How does an antibody grip a helical surface where lysines and arginines lie among nonpolar side chains? Covering a nonpolar patch releases water, but covering a charge costs energy unless a partner takes the water's place. That is the problem posed by this site on a ProQ/FinO domain-containing protein from Betaproteobacteria. All structures and changes in binding described here are predictions, and none has been measured.

The target sequence: MPNIPQHRDPVLAQLIAAYPAFRDTRPLALGIHKLIMAAHPEIDKGALRKTLQRYTAATKYLKAIAAGGARFGLDGQPAGEITAEQQKQAADSVKERFRKQAEQRREMLKAQEHQTKLNQLVDKFKQR

The starting antibody Fv: VH: QVQLQESGPGLVKPSQTLSLTCTVSAYNEDIPYDWNWIRQHPGKGLEWIGYIDFFDDTKYNPSLKSRVTISRDTSKNQFSLKLSSVTAADTAVYYCARQGGYGSFPSWGQGTTLTVSS VL: DIQMTQSPSSLSASVGDRVTITCRASQNIDDEFAWYQQKPGKVPKPLIYSATNLQSGVPSRFSGSGSGTDFTLTISSLQPEDVATYFCHQSYSDPQTFGAGTKLELK

Backbone model:
Amino acid sequence: MPNIPQHRDPVLAQLIAAYPAFRDTRPLALGIHKLIMAAHPEIDKGALRKTLQRYTAATKYLKAIAAGGARFGLDGQPAGEITAEQQKQAADSVKERFRKQAEQRREMLKAQEHQTKLNQLVDKFKQR
Amino acid sequence: QVQLQESGPGLVKPSQTLSLTCTVSAYNEDIPYDWNWIRQHPGKGLEWIGYIDFFDDTKYNPSLKSRVTISRDTSKNQFSLKLSSVTAADTAVYYCARQGGYGSFPSWGQGTTLTVSS
Amino acid sequence: DIQMTQSPSSLSASVGDRVTITCRASQNIDDEFAWYQQKPGKVPKPLIYSATNLQSGVPSRFSGSGSGTDFTLTISSLQPEDVATYFCHQSYSDPQTFGAGTKLELK
């Protein structure tokens, strides 16, 4: 699954530097975007939208939601909870991503074995 | 699993305003999605109309901008499209779609056909 | 606006064939690119997101490659149920745009 590196996302880098909730990948309070805009009116709203969409879609964040428990505000304090349905949806998503990654790895290994056998056959004909 | 369903008229006369509503079965405010309208003309490709985002800001295709309004009502789990001054060129299948954090559309409605005819 | 140019516009292939479909963006769009499959009378179905990642529920015979301006969808061994029109999509810049489609048919 794709993760957005900090060097490609300056808004994310700023949030990680400023806030434990981002630094530690804690489950975020609902409405966190409003809290961020209030604290950081200089951040471009469109850029923040993209940052939050990508960040909350990443496997690392989904794992944090799948673990359950509290959500956290910018001050690092509890601000709401993860519902059982949200927790289950996140866990199911992580499981499916892991399953697809394993399936793709198996298919790549099969293709490599086939290509190796073809290369060996071609080399044999060249040495006739 | 989120489900989206379009509703609205199948037939509209020229110069009228098309009004479509998309109902979302599991409107999840935990994930910052964009709520899109996309259309497909008969036998042709896909045209992005616009979206309303989780900030309630809208973006519209410039080709349609003066005629388009997208709005949402989270209390009803709905977002809507109004397209004014329709002509035969607006005849298409209209889809609502949820846009995720990686920019794709993982969830689409079933589509609703609009025919503009006198 | 970013133009998405797909090629070929149509192709015929046999079951078991390796099929490739290409899409070129008129400017750099990084990996903000997706592929969709649409069967006649059906809604578009997501296949690939972020240029290379397989959407949930999509068979592993589908793969995507590329970044920047040149993108490829590959079907490693064509199956009868893969007959469809395939669309590319960019979400890098508004207005979001789609390719014109590639119609894939069985020989």
């Amino acid at each position: 699954m794709p993760n957005i590196p900090q060097h490609r996302d300056p808004v994310l880098a700023q949030l990680i530097a400023a806030y434990p909730a981002f630094r530690d990948t804690r489950p975020l309070a609902l409405g966190i975007h409003k809290l961020i805009m209030a604290a950081h009116p200089e951040i471009d709203k469109g850029a923040l939208r993209k940052t939050l969409q990508r960040y909350t879609a990443a496997t690392k964040y989904l794992k944090a939601i799948a673990a359950g428990g509290a959500r956290f505000g910018l001050d690092g304090q509890p601000a709401g909870e993860i519902t059982a349905e949200q927790q289950k949806q996140a866990a199911d998503s992580v499981k499916e991503r892991f399953r697809k990654q394993a399936e793709q790895r198996r298919e790549m290994l099969k293709a490599q074995e086939h290509q190796t056998k073809l290369n060996q056959l071609v080399d044999k004909f060249k040495q006739r | 699993q989120v489900q989206l369903q379009e509703s609205g008229p199948g037939l509209v006369k020229p110069s009228q305003t098309l009004s479509l509503t998309c109902t979302v079965s599991a409107y999840n405010e935990d994930i910052p999605y964009d709520w899109n309208w996309i259309r497909q003309h008969p036998g042709k490709g896909l045209e992005w109309i616009g979206y309303i985002d989780f900030f309630d800001d809208t973006k519209y295709n410039p080709s349609l901008k003066s005629r388009v309004t997208i709005s949402r009502d989270t209390s009803k789990n709905q977002f809507s499209l109004k397209l004014s001054s329709v002509t035969a060129a607006d005849t298409a299948v209209y889809y609502c779609a949820r846009q995720g954090g990686y920019g794709s559309f993982p969830s689409w409605g079933q589509g609703t056909t609009l025919t503009v005819s006198s | 606006d970013i133009q998405m140019t797909q090629s070929p516009s149509s192709l015929s292939a046999s079951v078991g064939d390796r099929v490739t479909i290409t899409c070129r963006a008129s400017q750099n769009i990084d990996d903000e690119f997706a592929w969709y499959q649409q069967k006649p009378g059906k809604v578009p179905k997501p296949l690939i997101y972020s240029a290379t990642n397989l959407q949930s529920g999509v068979p592993s015979r589908f793969s995507g490659s590329g970044s920047g301006t040149d993108f490829t969808l590959t079907i490693s061994s064509l199956q009868p149920e893969d007959v469809a029109t395939y669309f590319c999509h960019q979400s890098y810049s508004d207005p979001q745009t789609f390719g014109a489609g590639t119609k894939l048919e069985l020989k």

Antibody residues are marked VH or VL and numbered sequentially along each chain; unmarked residues belong to the target. Each candidate is built from, and compared with, the best design so far, called the parent sequence.

Q: VH Pro32 rests against the target's Leu52, Gln53 and Thr56, with a backbone hydrogen bond to Gln53, while VH Ser104 has no stable contact. What follows from changing VH proline 32 to methionine and VH serine 104 to glycine?

A: Predicted affinity increases, and this becomes the parent sequence. VH Met32 touches the same residues, but its backbone hydrogen bond goes to Thr56. The antibody shifts, bringing VH Tyr27 to Gln89 and VH Glu29 to Gln86. A flexible nonpolar side chain may fit here better than proline's ring, though either replacement could be responsible.

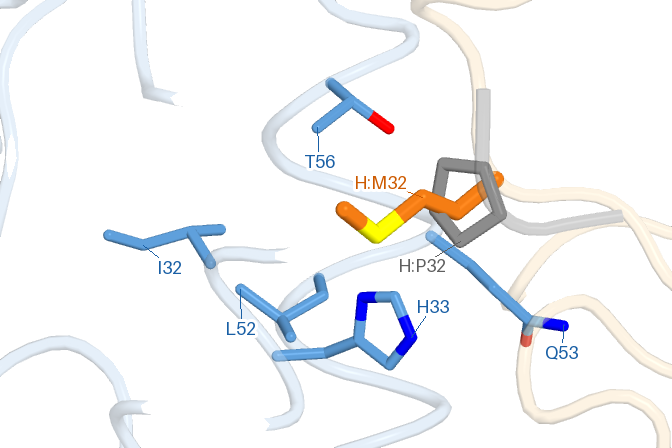
VH proline 32 to methionine, with the old side chain gray, the new one orange, and target residues including Leu52, Gln53 and Thr56 blue. In every panel, a dashed line is a polar contact in that particular model; the description keeps to bonds found in a majority of the models.

Q: VH Ile31 lies against Thr56, Ala57 and Leu62, and VL Gln96 makes no lasting contact. What about VH isoleucine 31 to glycine with VL glutamine 96 to leucine?

A: The calculation finds little difference, so the parent sequence stays. Neither new residue engages the target. VH Glu29 loses Gln86, while VL Tyr92 gains a backbone hydrogen bond to Lys50, perhaps offsetting the losses.

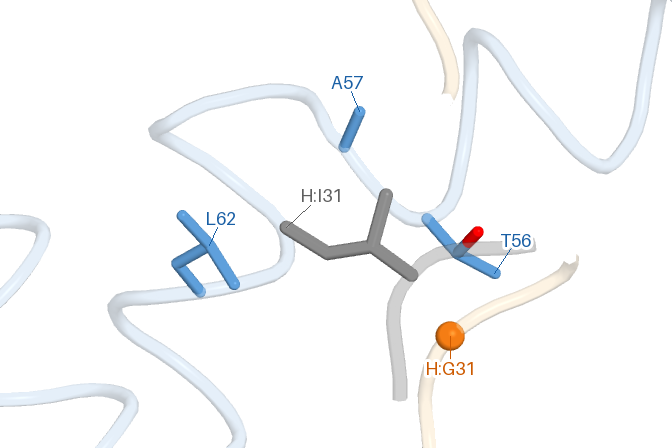
VH isoleucine 31 to glycine, beside Thr56, Ala57 and Leu62.

Q: VH Tyr102, in CDR-H3, leans on Arg54. How does changing VH tyrosine 102 to arginine fare?

A: It underperforms in silico and is set aside. The arginine finds no steady partner, and VH Asp53 loses its salt bridge to Arg49. An aromatic ring can lie along Arg54, whereas another positive charge is probably repelled.

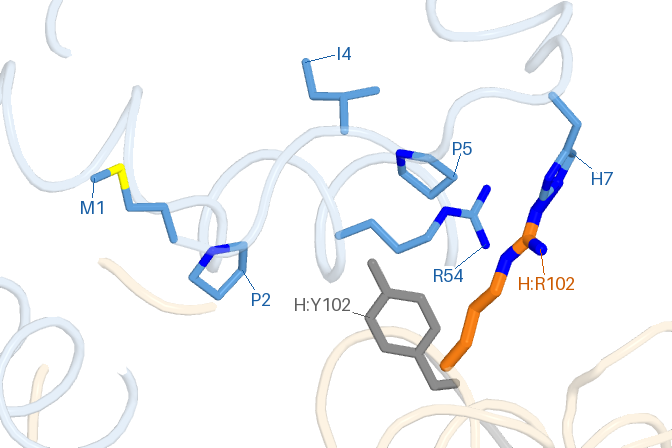
VH tyrosine 102 to arginine, with Pro2, Ile4 and Arg54 among the target residues shown.

Q: VH Ala26 has no regular contact with the target. Does changing VH alanine 26 to lysine matter?

A: Predicted affinity is about the same, and the replacement is not kept. VH Asn28 gains a hydrogen bond to Ser93, but the lysine itself stays unengaged, presumably facing water.

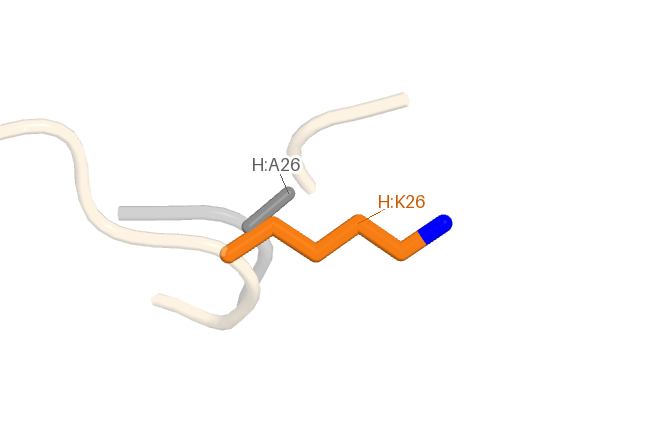
VH alanine 26 to lysine, with no target residue near enough to draw.

Q: VH Asp57 forms a salt bridge with Lys45, and VH Ile31 covers Thr56, Ala57 and Leu62. What happens with VH isoleucine 31 to threonine and VH aspartate 57 to arginine?

A: The pair is disfavored by the calculation and dropped. The threonine leaves its patch, and the arginine touches Lys45 without a salt bridge. Charge reversal is the likelier cause, since the earlier candidate with VH Gly31 held level, but neither replacement is tested alone.

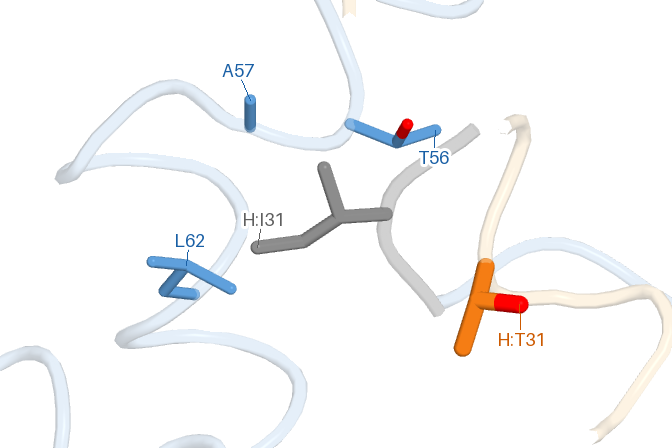
VH isoleucine 31 to threonine, near Thr56, Ala57 and Leu62.

Q: VH Met32 contacts Leu52, Gln53 and Thr56; VH Phe55 contacts His33, Met37, Lys45 and Arg49; VH Tyr102 contacts Arg54. Suppose we change VH methionine 32 to glutamine, VH phenylalanine 55 to histidine and VH tyrosine 102 to arginine?

A: Predicted affinity decreases sharply, and the parent sequence stands. The glutamine makes only a backbone hydrogen bond to Gln53, the histidine reaches only His33, and the arginine has no partner. Since VH Arg102 alone costs less, lost nonpolar packing at the other positions probably adds to the penalty.

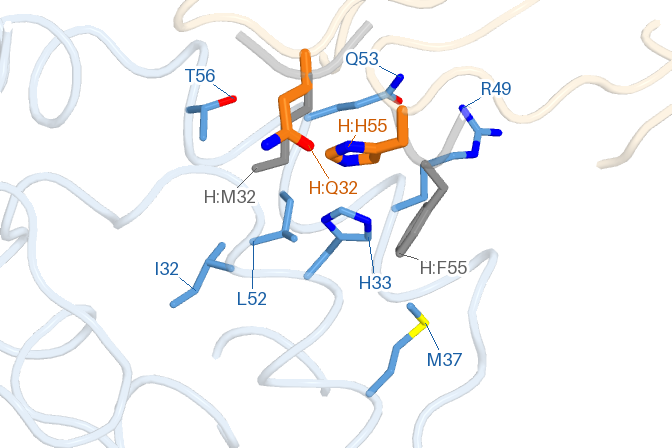
VH methionine 32 to glutamine and VH phenylalanine 55 to histidine, around His33, Met37, Leu52 and Gln53.

Q: What does VH isoleucine 31 to glycine do alone, given the isoleucine's contacts with Thr56, Ala57 and Leu62?

A: It roughly ties with the parent sequence in silico and is not adopted. Those contacts vanish, but VH Tyr102 reaches Ala57, and VH Ala26 and VH Asn28 take over bonding to Gln89. The loops seem able to compensate, so a visible contact need not be an essential one.

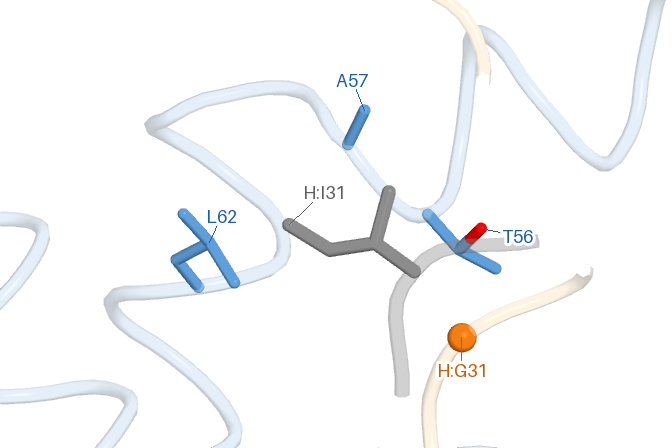
VH isoleucine 31 to glycine, shown with Thr56, Ala57 and Leu62.

Q: VH Glu29 hydrogen-bonds to Gln86, VH Asp30 pairs with Arg71 and touches Ile65, and VH Tyr51 grazes Arg49. What comes of VH glutamate 29 to threonine, VH aspartate 30 to isoleucine and VH tyrosine 51 to glutamate?

A: The calculation disfavors this candidate, which goes no further. The threonine bonds to Gln89, the isoleucine nestles among Tyr61, Ile65 and their neighbors, and the glutamate pairs with Arg49. However, the Arg71 salt bridge is gone, VH Phe54 loses packing against His33 and Leu52, and VH Phe55 loses Met37. These losses may outweigh the gains.

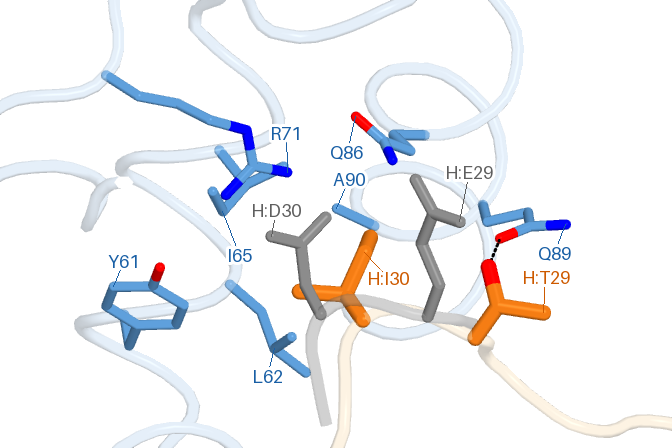
VH aspartate 30 to isoleucine and VH glutamate 29 to threonine, near Ile65, Arg71, Gln86 and Gln89.

Q: VH Tyr27 makes a backbone hydrogen bond to Gln89. What is the effect of VH tyrosine 27 to glutamine?

A: Computed binding hardly moves, leaving the parent sequence in place. Glutamine makes the same bond, which suggests that the ring contributes little.

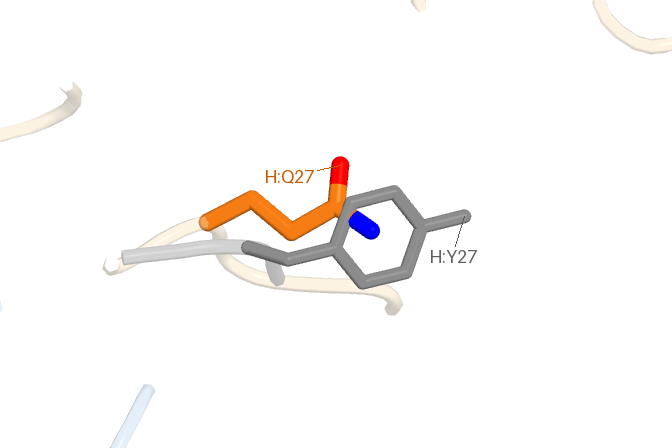
VH tyrosine 27 to glutamine, without any target residue close enough to show.

Q: VH Glu29 bonds to Gln86, VH Gln99 brushes Gln53, and VH Tyr102 lies on Arg54. How about VH glutamate 29 to asparagine, VH glutamine 99 to asparagine and VH tyrosine 102 to phenylalanine?

A: Together they underperform in silico and are discarded. VH Asn29 only skims Gln89, VH Asn99 still brushes Gln53, and VH Phe102 keeps Arg54 while adding Pro2 and Ile4. Other candidates lose the Gln86 bond without penalty, so the contacts offer no clear explanation.

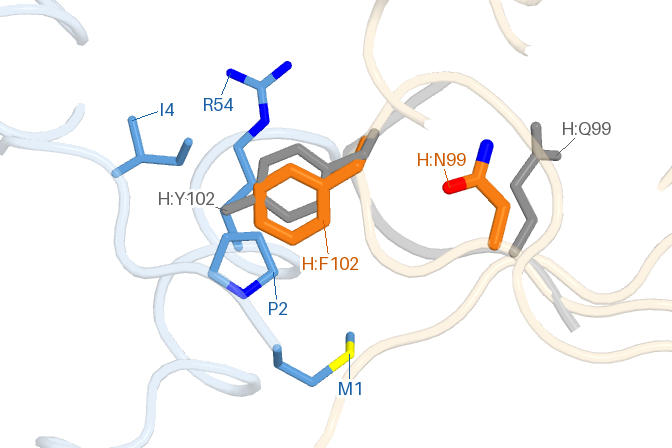
VH tyrosine 102 to phenylalanine and VH glutamine 99 to asparagine, with Met1, Pro2, Ile4 and Arg54.

Q: VH Gly100 just reaches Gln53, close to where VH Tyr102 meets Arg54. What results from VH glycine 100 to arginine and VH tyrosine 102 to proline?

A: There is a large decrease in predicted affinity, and neither is kept. The arginine touches Ala57 but approaches Arg97, the proline loses Arg54, and the antibody shifts position. Charge repulsion and a constrained loop backbone plausibly combine.

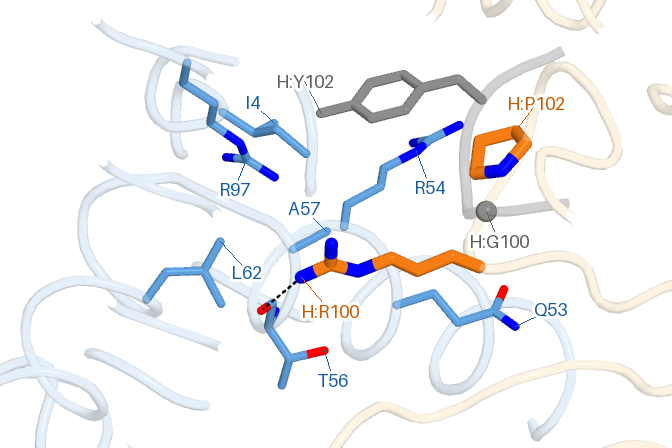
VH tyrosine 102 to proline and VH glycine 100 to arginine, near Gln53, Arg54, Ala57 and Arg97.

Q: And VH glycine 100 to arginine alone, starting from that faint contact with Gln53?

A: It is disfavored by the calculation, though less severely, and is also dropped. The arginine again sits near Arg97, and CDR-H1 loses bonds to Gln86 and Gln89. This supports repulsion as one cause and suggests that the proline adds its own cost.

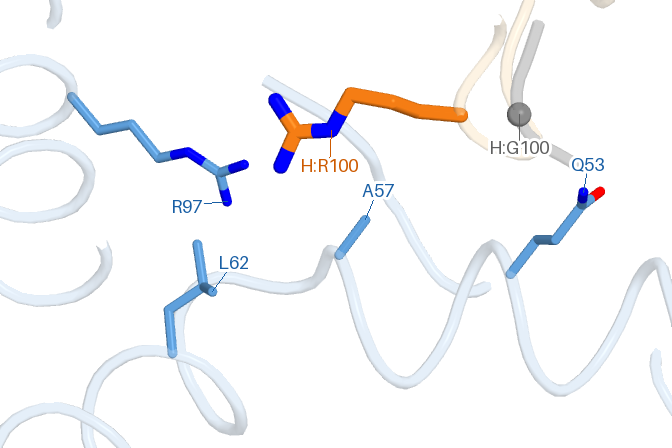
VH glycine 100 to arginine, with Gln53, Ala57, Leu62 and Arg97.

Q: VH Tyr33 makes only glancing contact with Gln53. Where does VH tyrosine 33 to aspartate lead?

A: This candidate outperforms in silico and becomes the parent sequence. The aspartate also just grazes Gln53. VH Asp53 gains packing against Arg49, while VH Tyr27 loses its bond to Gln89 and VL Glu32 its salt bridge to Arg54. These contacts do not explain the gain; longer-range attraction to a positive surface might.

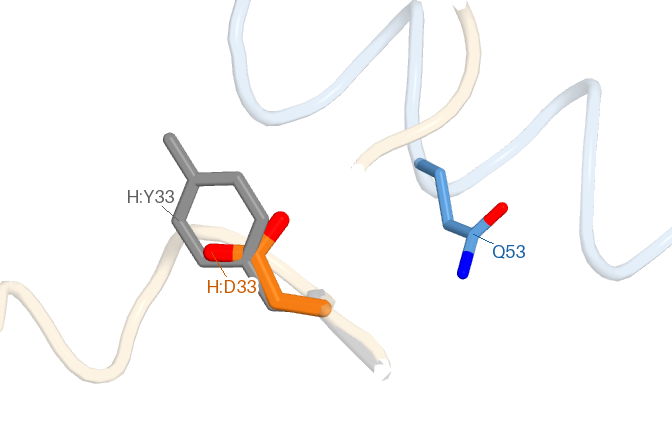
VH tyrosine 33 to aspartate, beside Gln53.

Q: VH Phe54 sits among His33, Arg49, Leu52 and Gln53, with a backbone hydrogen bond to His33. What does VH phenylalanine 54 to methionine do?

A: Predicted affinity holds about level, so the parent sequence is unchanged. Methionine keeps all these contacts, suggesting that nonpolar bulk matters here more than aromaticity.

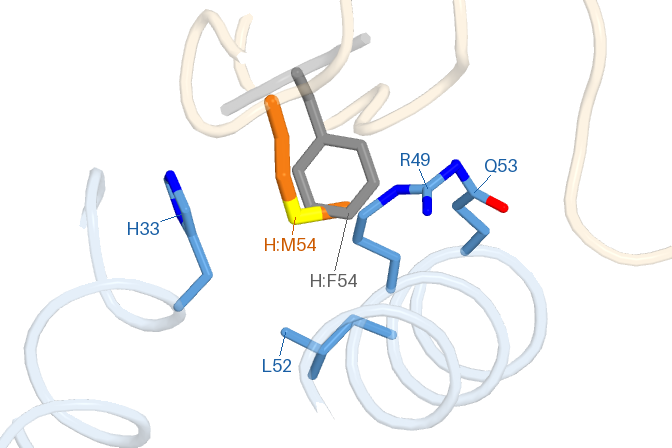
VH phenylalanine 54 to methionine, among His33, Arg49, Leu52 and Gln53.

Q: VH Phe54 occupies that same patch, while VH Ala26 and VH Pro106 lack stable contacts. What if we combine VH alanine 26 to lysine, VH phenylalanine 54 to methionine and VH proline 106 to phenylalanine?

A: The combination is favored by the calculation and becomes the parent sequence. VH Lys26 makes a backbone hydrogen bond to Gln89, VH Met54 preserves its patch, and VH Phe106 stays off the target. VH Asn28 now bonds to Gln89, and VH Tyr51 to Arg49. The lysine and methionine are each neutral alone, the lysine in an earlier parent sequence, so an indirect effect of VH Phe106 or cooperation among the replacements is plausible.

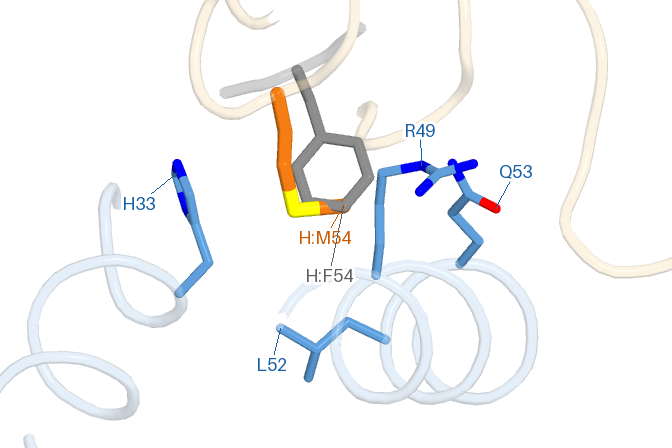
VH phenylalanine 54 to methionine, shown against His33, Arg49, Leu52 and Gln53.

Q: VH Phe55 now spans His33, Met37 and Lys45. How does VH phenylalanine 55 to leucine compare?

A: Predicted affinity decreases, so phenylalanine stays. Leucine touches His33 and Lys45 but misses Met37, and VH Met54 loses its hold on His33. The smaller side chain probably cannot span the patch.

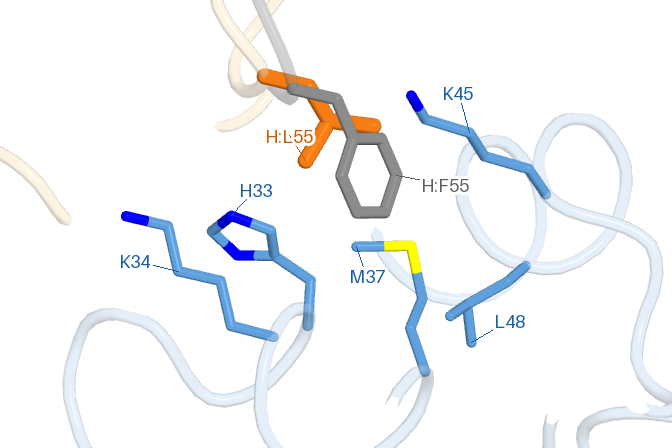
VH phenylalanine 55 to leucine, near His33, Met37 and Lys45.

The best design overall carries VH Lys26, VH Met32, VH Asp33, VH Met54, VH Gly104 and VH Phe106. It far outperforms the starting antibody in silico, and its interface is modelled with confidence.

Its sequence: VH: QVQLQESGPGLVKPSQTLSLTCTVSKYNEDIMDDWNWIRQHPGKGLEWIGYIDMFDDTKYNPSLKSRVTISRDTSKNQFSLKLSSVTAADTAVYYCARQGGYGGFFSWGQGTTLTVSS VL: DIQMTQSPSSLSASVGDRVTITCRASQNIDDEFAWYQQKPGKVPKPLIYSATNLQSGVPSRFSGSGSGTDFTLTISSLQPEDVATYFCHQSYSDPQTFGAGTKLELK

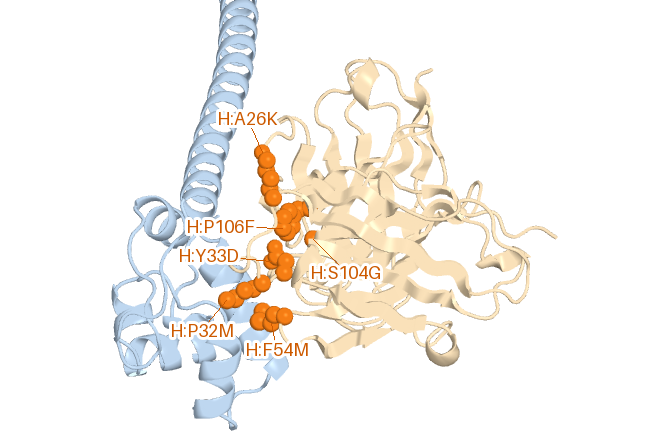
The whole final complex, with the target pale blue, the antibody pale orange, and side chains that differ from the start as orange spheres.

What, then, does this target want? The predictions favor acidic side chains facing its positive charges: VH Asp30 at Arg71, VH Asp34 and VH Asp53 at Arg49, and VH Asp57 at Lys45. VH Asp33 is also favored, even without a salt bridge. Between the charges, they favor nonpolar cover, with VH Met32 over Leu52 and Thr56, methionine or phenylalanine at VH position 54, and VH Phe55 reaching Met37. Tyrosine remains the preferred residue at VH position 102, against Arg54. Several of these preferences rest on combined replacements or on modelled contacts alone. VH positions 27 and 31 appear more tolerant.

The predictions argue against arginine at VH positions 100 and 102, and probably 57, all of which lie near positive target residues. They also discourage shrinking VH Phe55, or gaining new contacts at the expense of existing salt bridges and nonpolar packing.